A lone phenylalanine sits between a pair of prolines and the closing alanine-glycine-glycine in the tail of the target, the molybdopterin synthase sulfur carrier subunit from Bacteroidota. The binder is an antibody Fv directed at this tail and the neighbouring surface. All structures and effects on binding are computational, judged from predicted interfaces rather than measured.

Target: MKINVIYFGMIAEAIGKNVETLQINSIQPNTDDLTTFFIQQYPVLKNKSFKIAVNQQMATNNTVINENDEIALLPPFAGG

Starting design: VH: EVKLEESGGGLVQPGGSMKLSCAASGFTFSKTTMDWVRQSPEKGLEWVAEIQSKASGYAIHYAESVKGRFTVSRDDSKSSVYLQMNSLRAEDTGIYYCSGDGFDYWGQGTLVTVSA VL: QVVLTQSPGIMSASPGEKVTITCSASSSLKAVYWFQQKPGTSPKLWIYSTYILASGVPARFRGSGSGTSYSLTISRMEAEDAATYYCQQRDSYPLTFGGGTKLEIK

Numbering runs sequentially along each chain and follows no antibody scheme. Binder residues are marked VH or VL, and unmarked residues belong to the target.

In the starting model, VH T33 rests on that phenylalanine, F77, while CDR-H3 pairs two aspartates with K51 on a target strand. CDR-L2 reaches F8 and runs along the Q56–M58 loop, and CDR-L3 meets the end of the tail. Each mutant is made from the running best and compared with it.

## Mutant 1: VH D101I

VH D101 in CDR-H3 forms a salt bridge and a backbone hydrogen bond with K51. Isoleucine here is predicted to be very harmful. The mutant has no reliable modelled pose, so its contacts cannot be read. The branched side chain probably offers little in exchange for the lost charge pair.

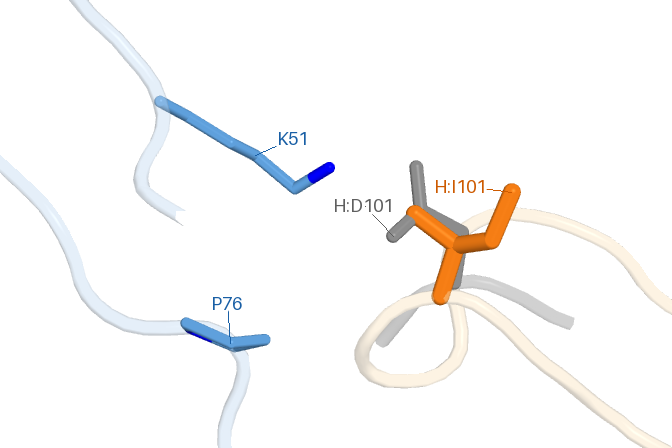
VH D101I near K51 and P76, with the old side chain gray, the new one orange and target residues blue. Each close-up shows one of several predicted models, with close polar atoms joined by dashes; a bond that most other predictions lack is treated as absent in the text.

## Mutant 2: VL Y48F

The framework residue VL Y48 lies against M58. Removing its hydroxyl is predicted to be harmless, with no clear gain. Phenylalanine keeps the contact, suggesting that the nonpolar part of the side chain is what matters. The tyrosine stays.

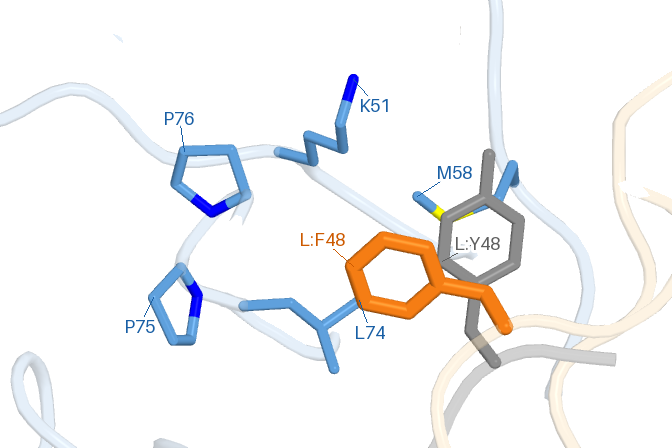
VL Y48F with K51, M58, L74, P75 and P76.

## Mutant 3: VL S49Y

VL S49 in CDR-L2 touches F8. The prediction for tyrosine is strongly helpful, and this mutant becomes the running best. The ring reaches both F8 and L74, probably covering hydrophobic strand surface that a small, polar serine cannot.

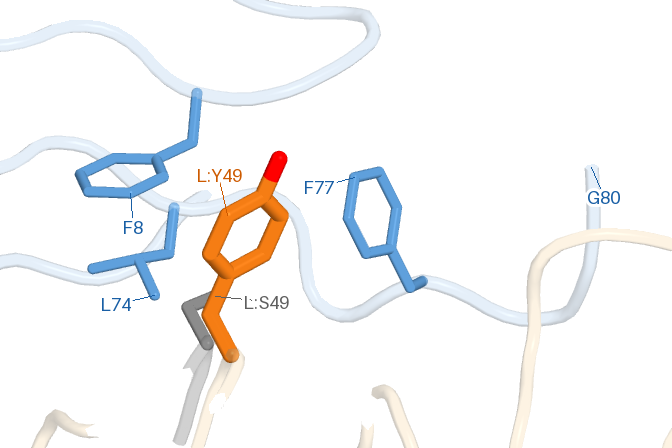
VL S49Y among F8, L74, F77 and G80.

## Mutant 4: VL A54L

VL A54 in CDR-L2 hydrogen-bonds to Q57 through its backbone. Leucine is predicted to do considerable harm. It only grazes Q57 and M58, and although VL Y48 and VL Y49 gain contacts, VL L53 loses its packing on Q57 and VH D104 its salt bridge to K51. The added bulk may shift how the Fv sits.

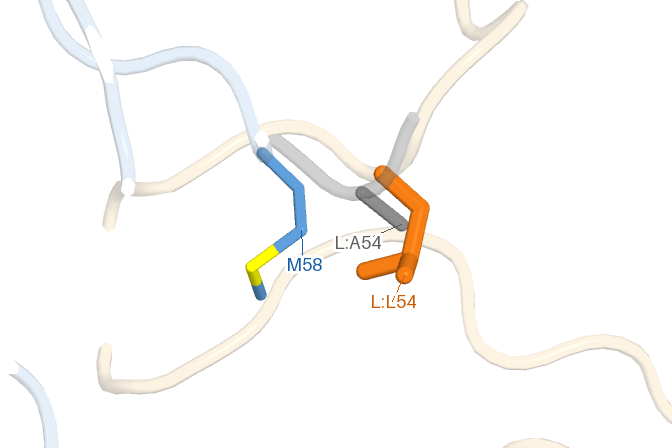
VL A54L beside M58.

## Mutant 5: VH D101W and VL A54L

This mutant replaces both the aspartate paired with K51 and the alanine bonded to Q57. Together the substitutions are predicted to be very harmful. VH W101 makes a backbone hydrogen bond to K51 and VL L54 contacts M58, but VL S55 loses its bond to the M58 backbone. The leucine could account for much of the damage, given its result alone.

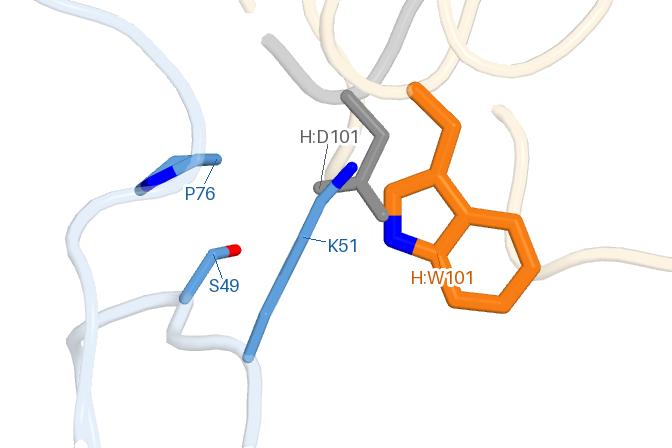
VH D101W with S49, K51 and P76.

## Mutant 6: VL A54S and VL L95I

VL A54 bonds to Q57, whereas VL L95 in CDR-L3 has no consistent contact with the target. The pair is predicted to be harmful. Serine keeps the backbone bond and isoleucine stays clear of the target, but VL R90 loses a hydrogen bond to the P76 backbone. Neither substitution can be singled out.

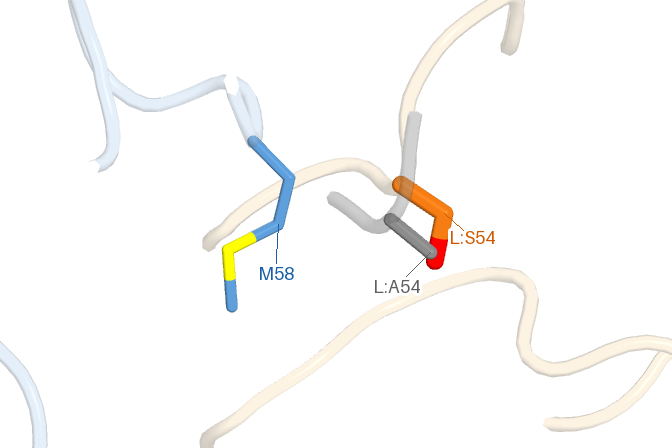
VL A54S next to M58.

## Mutant 7: VH D101W

Tryptophan now replaces the aspartate facing K51 with no accompanying change. The predicted effect is harmful, though less so than in mutant 5. VH W101 lies against K51 and bonds to it through the backbone, while VL Y48 gains contacts with K51, L74 and P75. In this setting, these apparently do not repay the lost salt bridge.

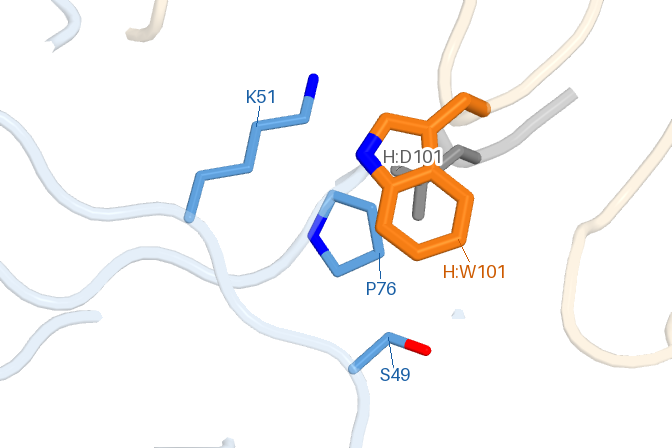
VH D101W shown against S49, K51 and P76.

## Mutant 8: VH D101W and VL Y49I

The same substitution at the K51 salt bridge is combined with one at VL Y49, which covers F8 and L74. This combination is predicted to be helpful and becomes the running best. VL I49 keeps both hydrophobic contacts, and VH W101 spreads across S49, K51 and P76, although VL R90 loses its bond to P76.

The isoleucine is the only difference from mutant 7, so its smaller size may let the tryptophan settle better. Its effect without the tryptophan is untested.

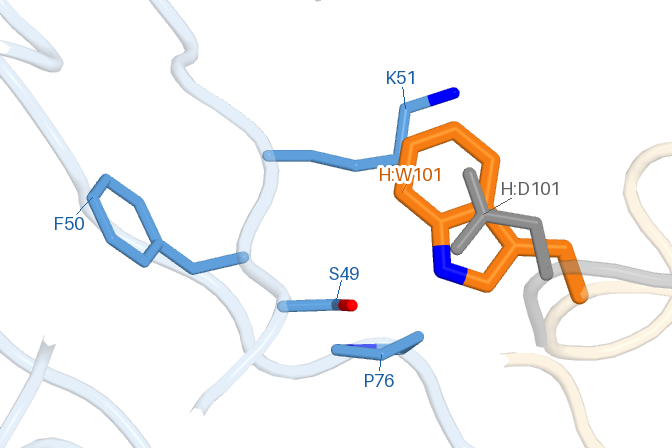
VH D101W amid S49, F50, K51 and P76.

## Mutant 9: VH G102L and VL Y48F

VH G102 in CDR-H3 just brushes F77, and VL Y48 now contacts M58 and L74. Changing both is predicted to be harmful. VH L102 reaches P75 and P76, VH W101 trades P76 for F50, and VL F48 keeps only M58. Crowding by the leucine is the likelier cause, since VL Y48F was harmless earlier, though in a different background.

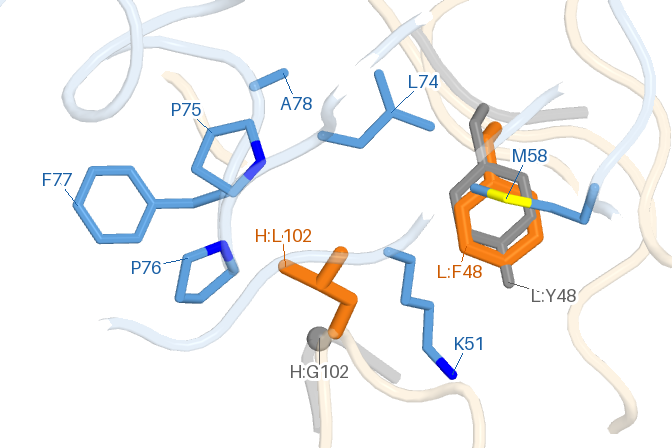
VH G102L and VL Y48F with K51, M58 and the L74–A78 stretch.

## Mutant 10: VL Y33F

VL Y33 in CDR-L1 makes no lasting contact with the target. Phenylalanine is predicted to be helpful and is carried forward. Both VL F33 and VL I49 now meet F77, while VH W101 gains F50 and VH Y105 hydrogen-bonds to K51. Removing the hydroxyl probably gives F77 a more nonpolar place to rest.

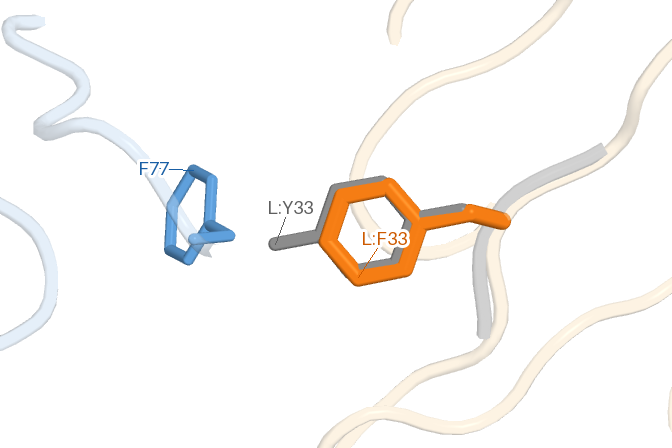
VL Y33F beside F77.

## Mutant 11: VL A54L

Leucine again replaces the alanine bonded to Q57, this time in the updated running best. The prediction is severely harmful. The backbone bond survives, but VH W101 loses F50 and VH Y105 its bond to K51. These distant losses suggest that bulk here disturbs the overall fit.

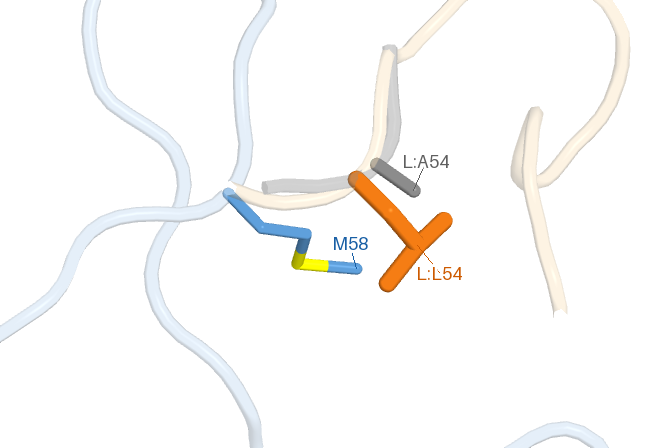
VL A54L and the nearby M58.

## Mutant 12: VL I49N

VL I49 contacts F8, L74 and F77. Asparagine, similar in size but polar, is predicted to be very harmful. It exchanges all three contacts for A78, and VL F33 also loses F77. An amide probably suits this hydrophobic patch poorly, consistent with the earlier advantage of tyrosine over serine.

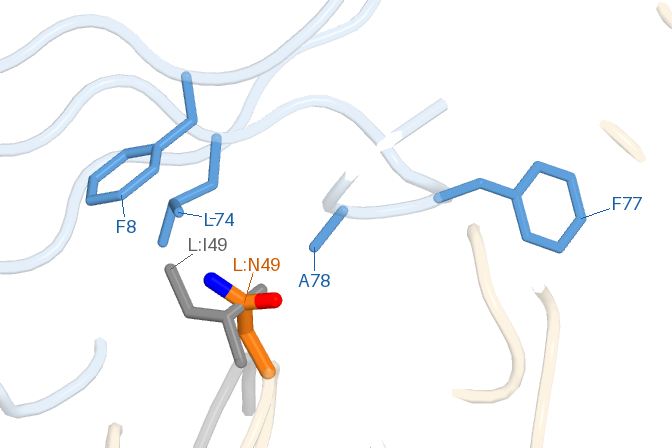
VL I49N with F8, L74, F77 and A78.

## Mutant 13: VL Y51S

VL Y51 in CDR-L2 lies against Q56. Shortening it to serine is predicted to be harmful. The serine hydrogen-bonds to Q56, but the packing disappears, as does the contact between VL Y48 and L74. A broad ring seems worth more here than a small polar contact.

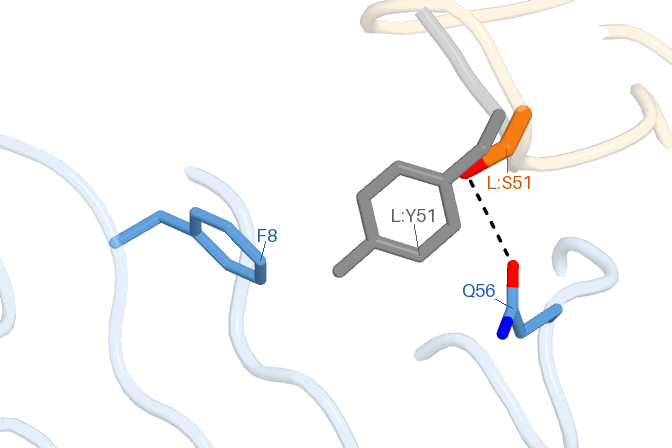
VL Y51S near F8 and Q56.

## Mutant 14: VH G102L and VL Y51L

VH G102 skims P76 and F77, while VL Y51 covers Q56. Leucine at both positions is predicted to be highly harmful. VH L102 presses on P76, F77 and A78, and CDR-L3 gains backbone bonds to G79 and G80, but VL L51 hardly reaches Q56. A displaced tail, the missing ring or both could be responsible.

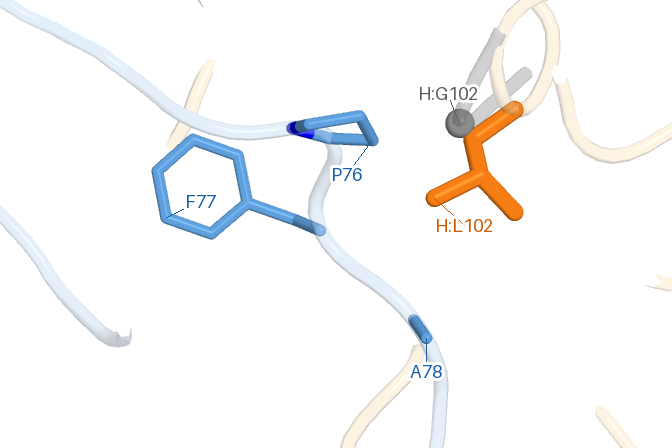
VH G102L alongside P76, F77 and A78.

## Mutant 15: VL Y48M

VL Y48 rests on M58 and L74. Methionine is predicted to be helpful, giving a new running best. It keeps M58 and reaches F77 in place of L74, while VL I49 also leaves L74. VH W101 now hydrogen-bonds to S49, and VL R90 regains the P76 backbone. A flexible nonpolar chain may fit between M58 and F77 better than a rigid ring.

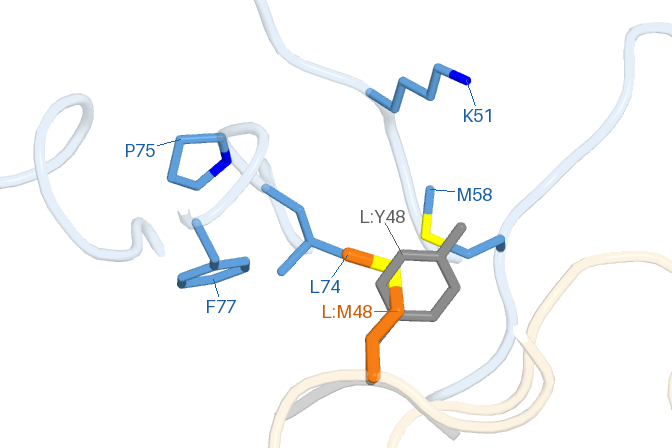
VL Y48M among K51, M58, L74, P75 and F77.

## Mutant 16: VH Y105L and VL Y93F

VH Y105 in CDR-H3 hydrogen-bonds to K51, and VL Y93 in CDR-L3 touches G79 and bonds to its backbone. Substituting both is predicted to be very harmful. VH L105 loses steady contact, and VL F93 touches G79 and G80 without bonding. The bonds from VH W101 to S49 and VL R90 to P76 also disappear. Either tyrosine's hydroxyl may matter, but their contributions cannot be separated.

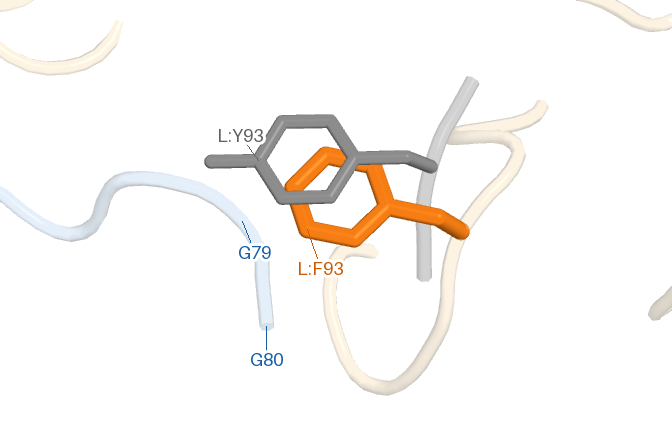
VL Y93F with G79 and G80.

## Mutant 17: VH W101F

VH W101 bonds to S49 and contacts F50, K51, P75 and P76. The smaller aromatic is predicted to cause substantial harm. Phenylalanine touches S49, K51 and P76 but lacks the hydrogen bond and misses F50 and P75. Both the breadth of the indole and its NH group are likely to count.

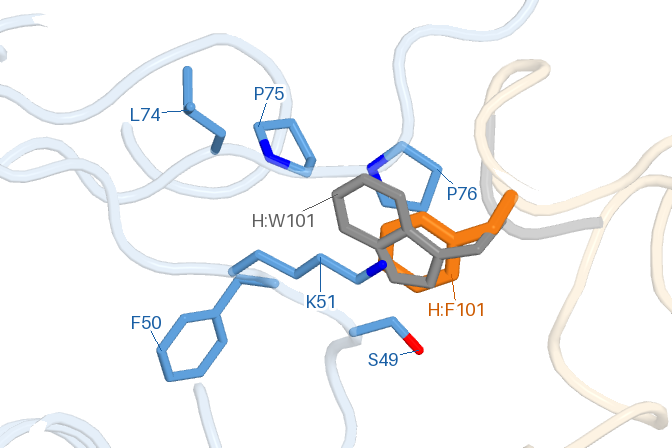
VH W101F with S49–K51 and L74–P76.

## Mutant 18: VH W101D

The tryptophan spanning S49–K51 and the two prolines reverts to the original aspartate. This is predicted to be strongly harmful. The salt bridge to K51 returns, but the broad packing goes, along with the bonds from VH Y105 to K51 and VL R90 to P76. The reversal from mutant 7 suggests that the preference here depends on the surrounding VL residues.

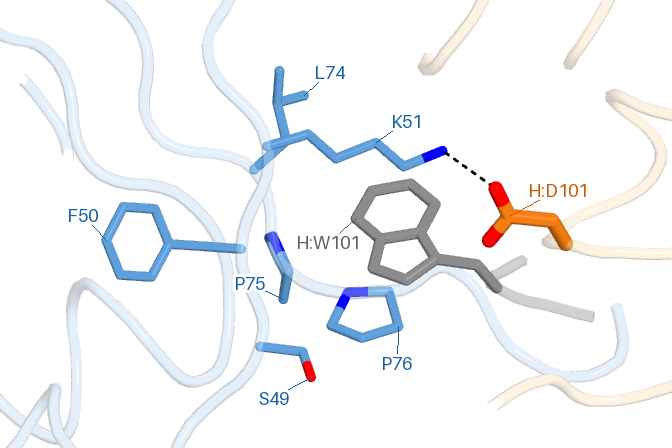
VH W101D facing S49–K51 and L74–P76.

## The final design

The overall best is mutant 15, which carries VH D101W with VL Y33F, Y48M and S49I. Its interface is modelled with confidence, and it is predicted to bind far better than the starting design.

Final design: VH: EVKLEESGGGLVQPGGSMKLSCAASGFTFSKTTMDWVRQSPEKGLEWVAEIQSKASGYAIHYAESVKGRFTVSRDDSKSSVYLQMNSLRAEDTGIYYCSGWGFDYWGQGTLVTVSA VL: QVVLTQSPGIMSASPGEKVTITCSASSSLKAVFWFQQKPGTSPKLWIMITYILASGVPARFRGSGSGTSYSLTISRMEAEDAATYYCQQRDSYPLTFGGGTKLEIK

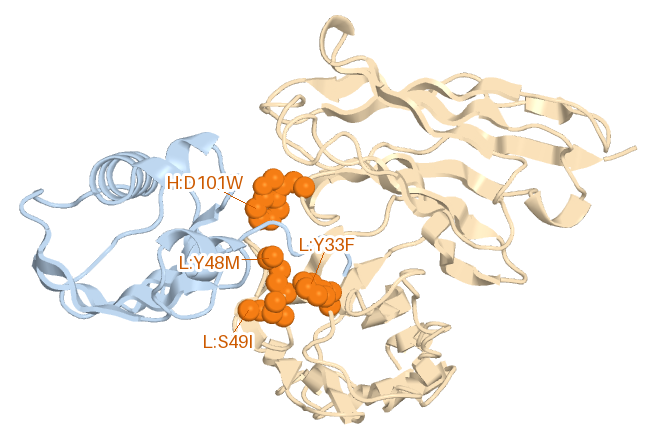
The final complex, with the target pale blue, the binder pale orange and side chains that differ from the start as orange spheres.

## What the target favors

The predictions favor nonpolar side chains around F77, F8 and M58: phenylalanine at VL 33, flexible methionine at VL 48 and isoleucine at VL 49. With these in place, tryptophan at VH 101 is preferred for spanning S49–K51 and the prolines. K51 retains polar partners in VH D104 and VH Y105.

Along Q56–M58, the models favor an aromatic ring at VL 51 and alanine at VL 54, beside the backbone bonds made by VL L53. VL R90 and VL Y93 hold the tail through hydrogen bonds to its backbone.

The predictions argue against a small polar residue at VL 49, bulk at VL 54, and a smaller side chain at VL 51 or in place of VH W101. Enlarging VH G102 and replacing VH Y105 or VL Y93 also look unfavorable, although that evidence comes only from paired substitutions.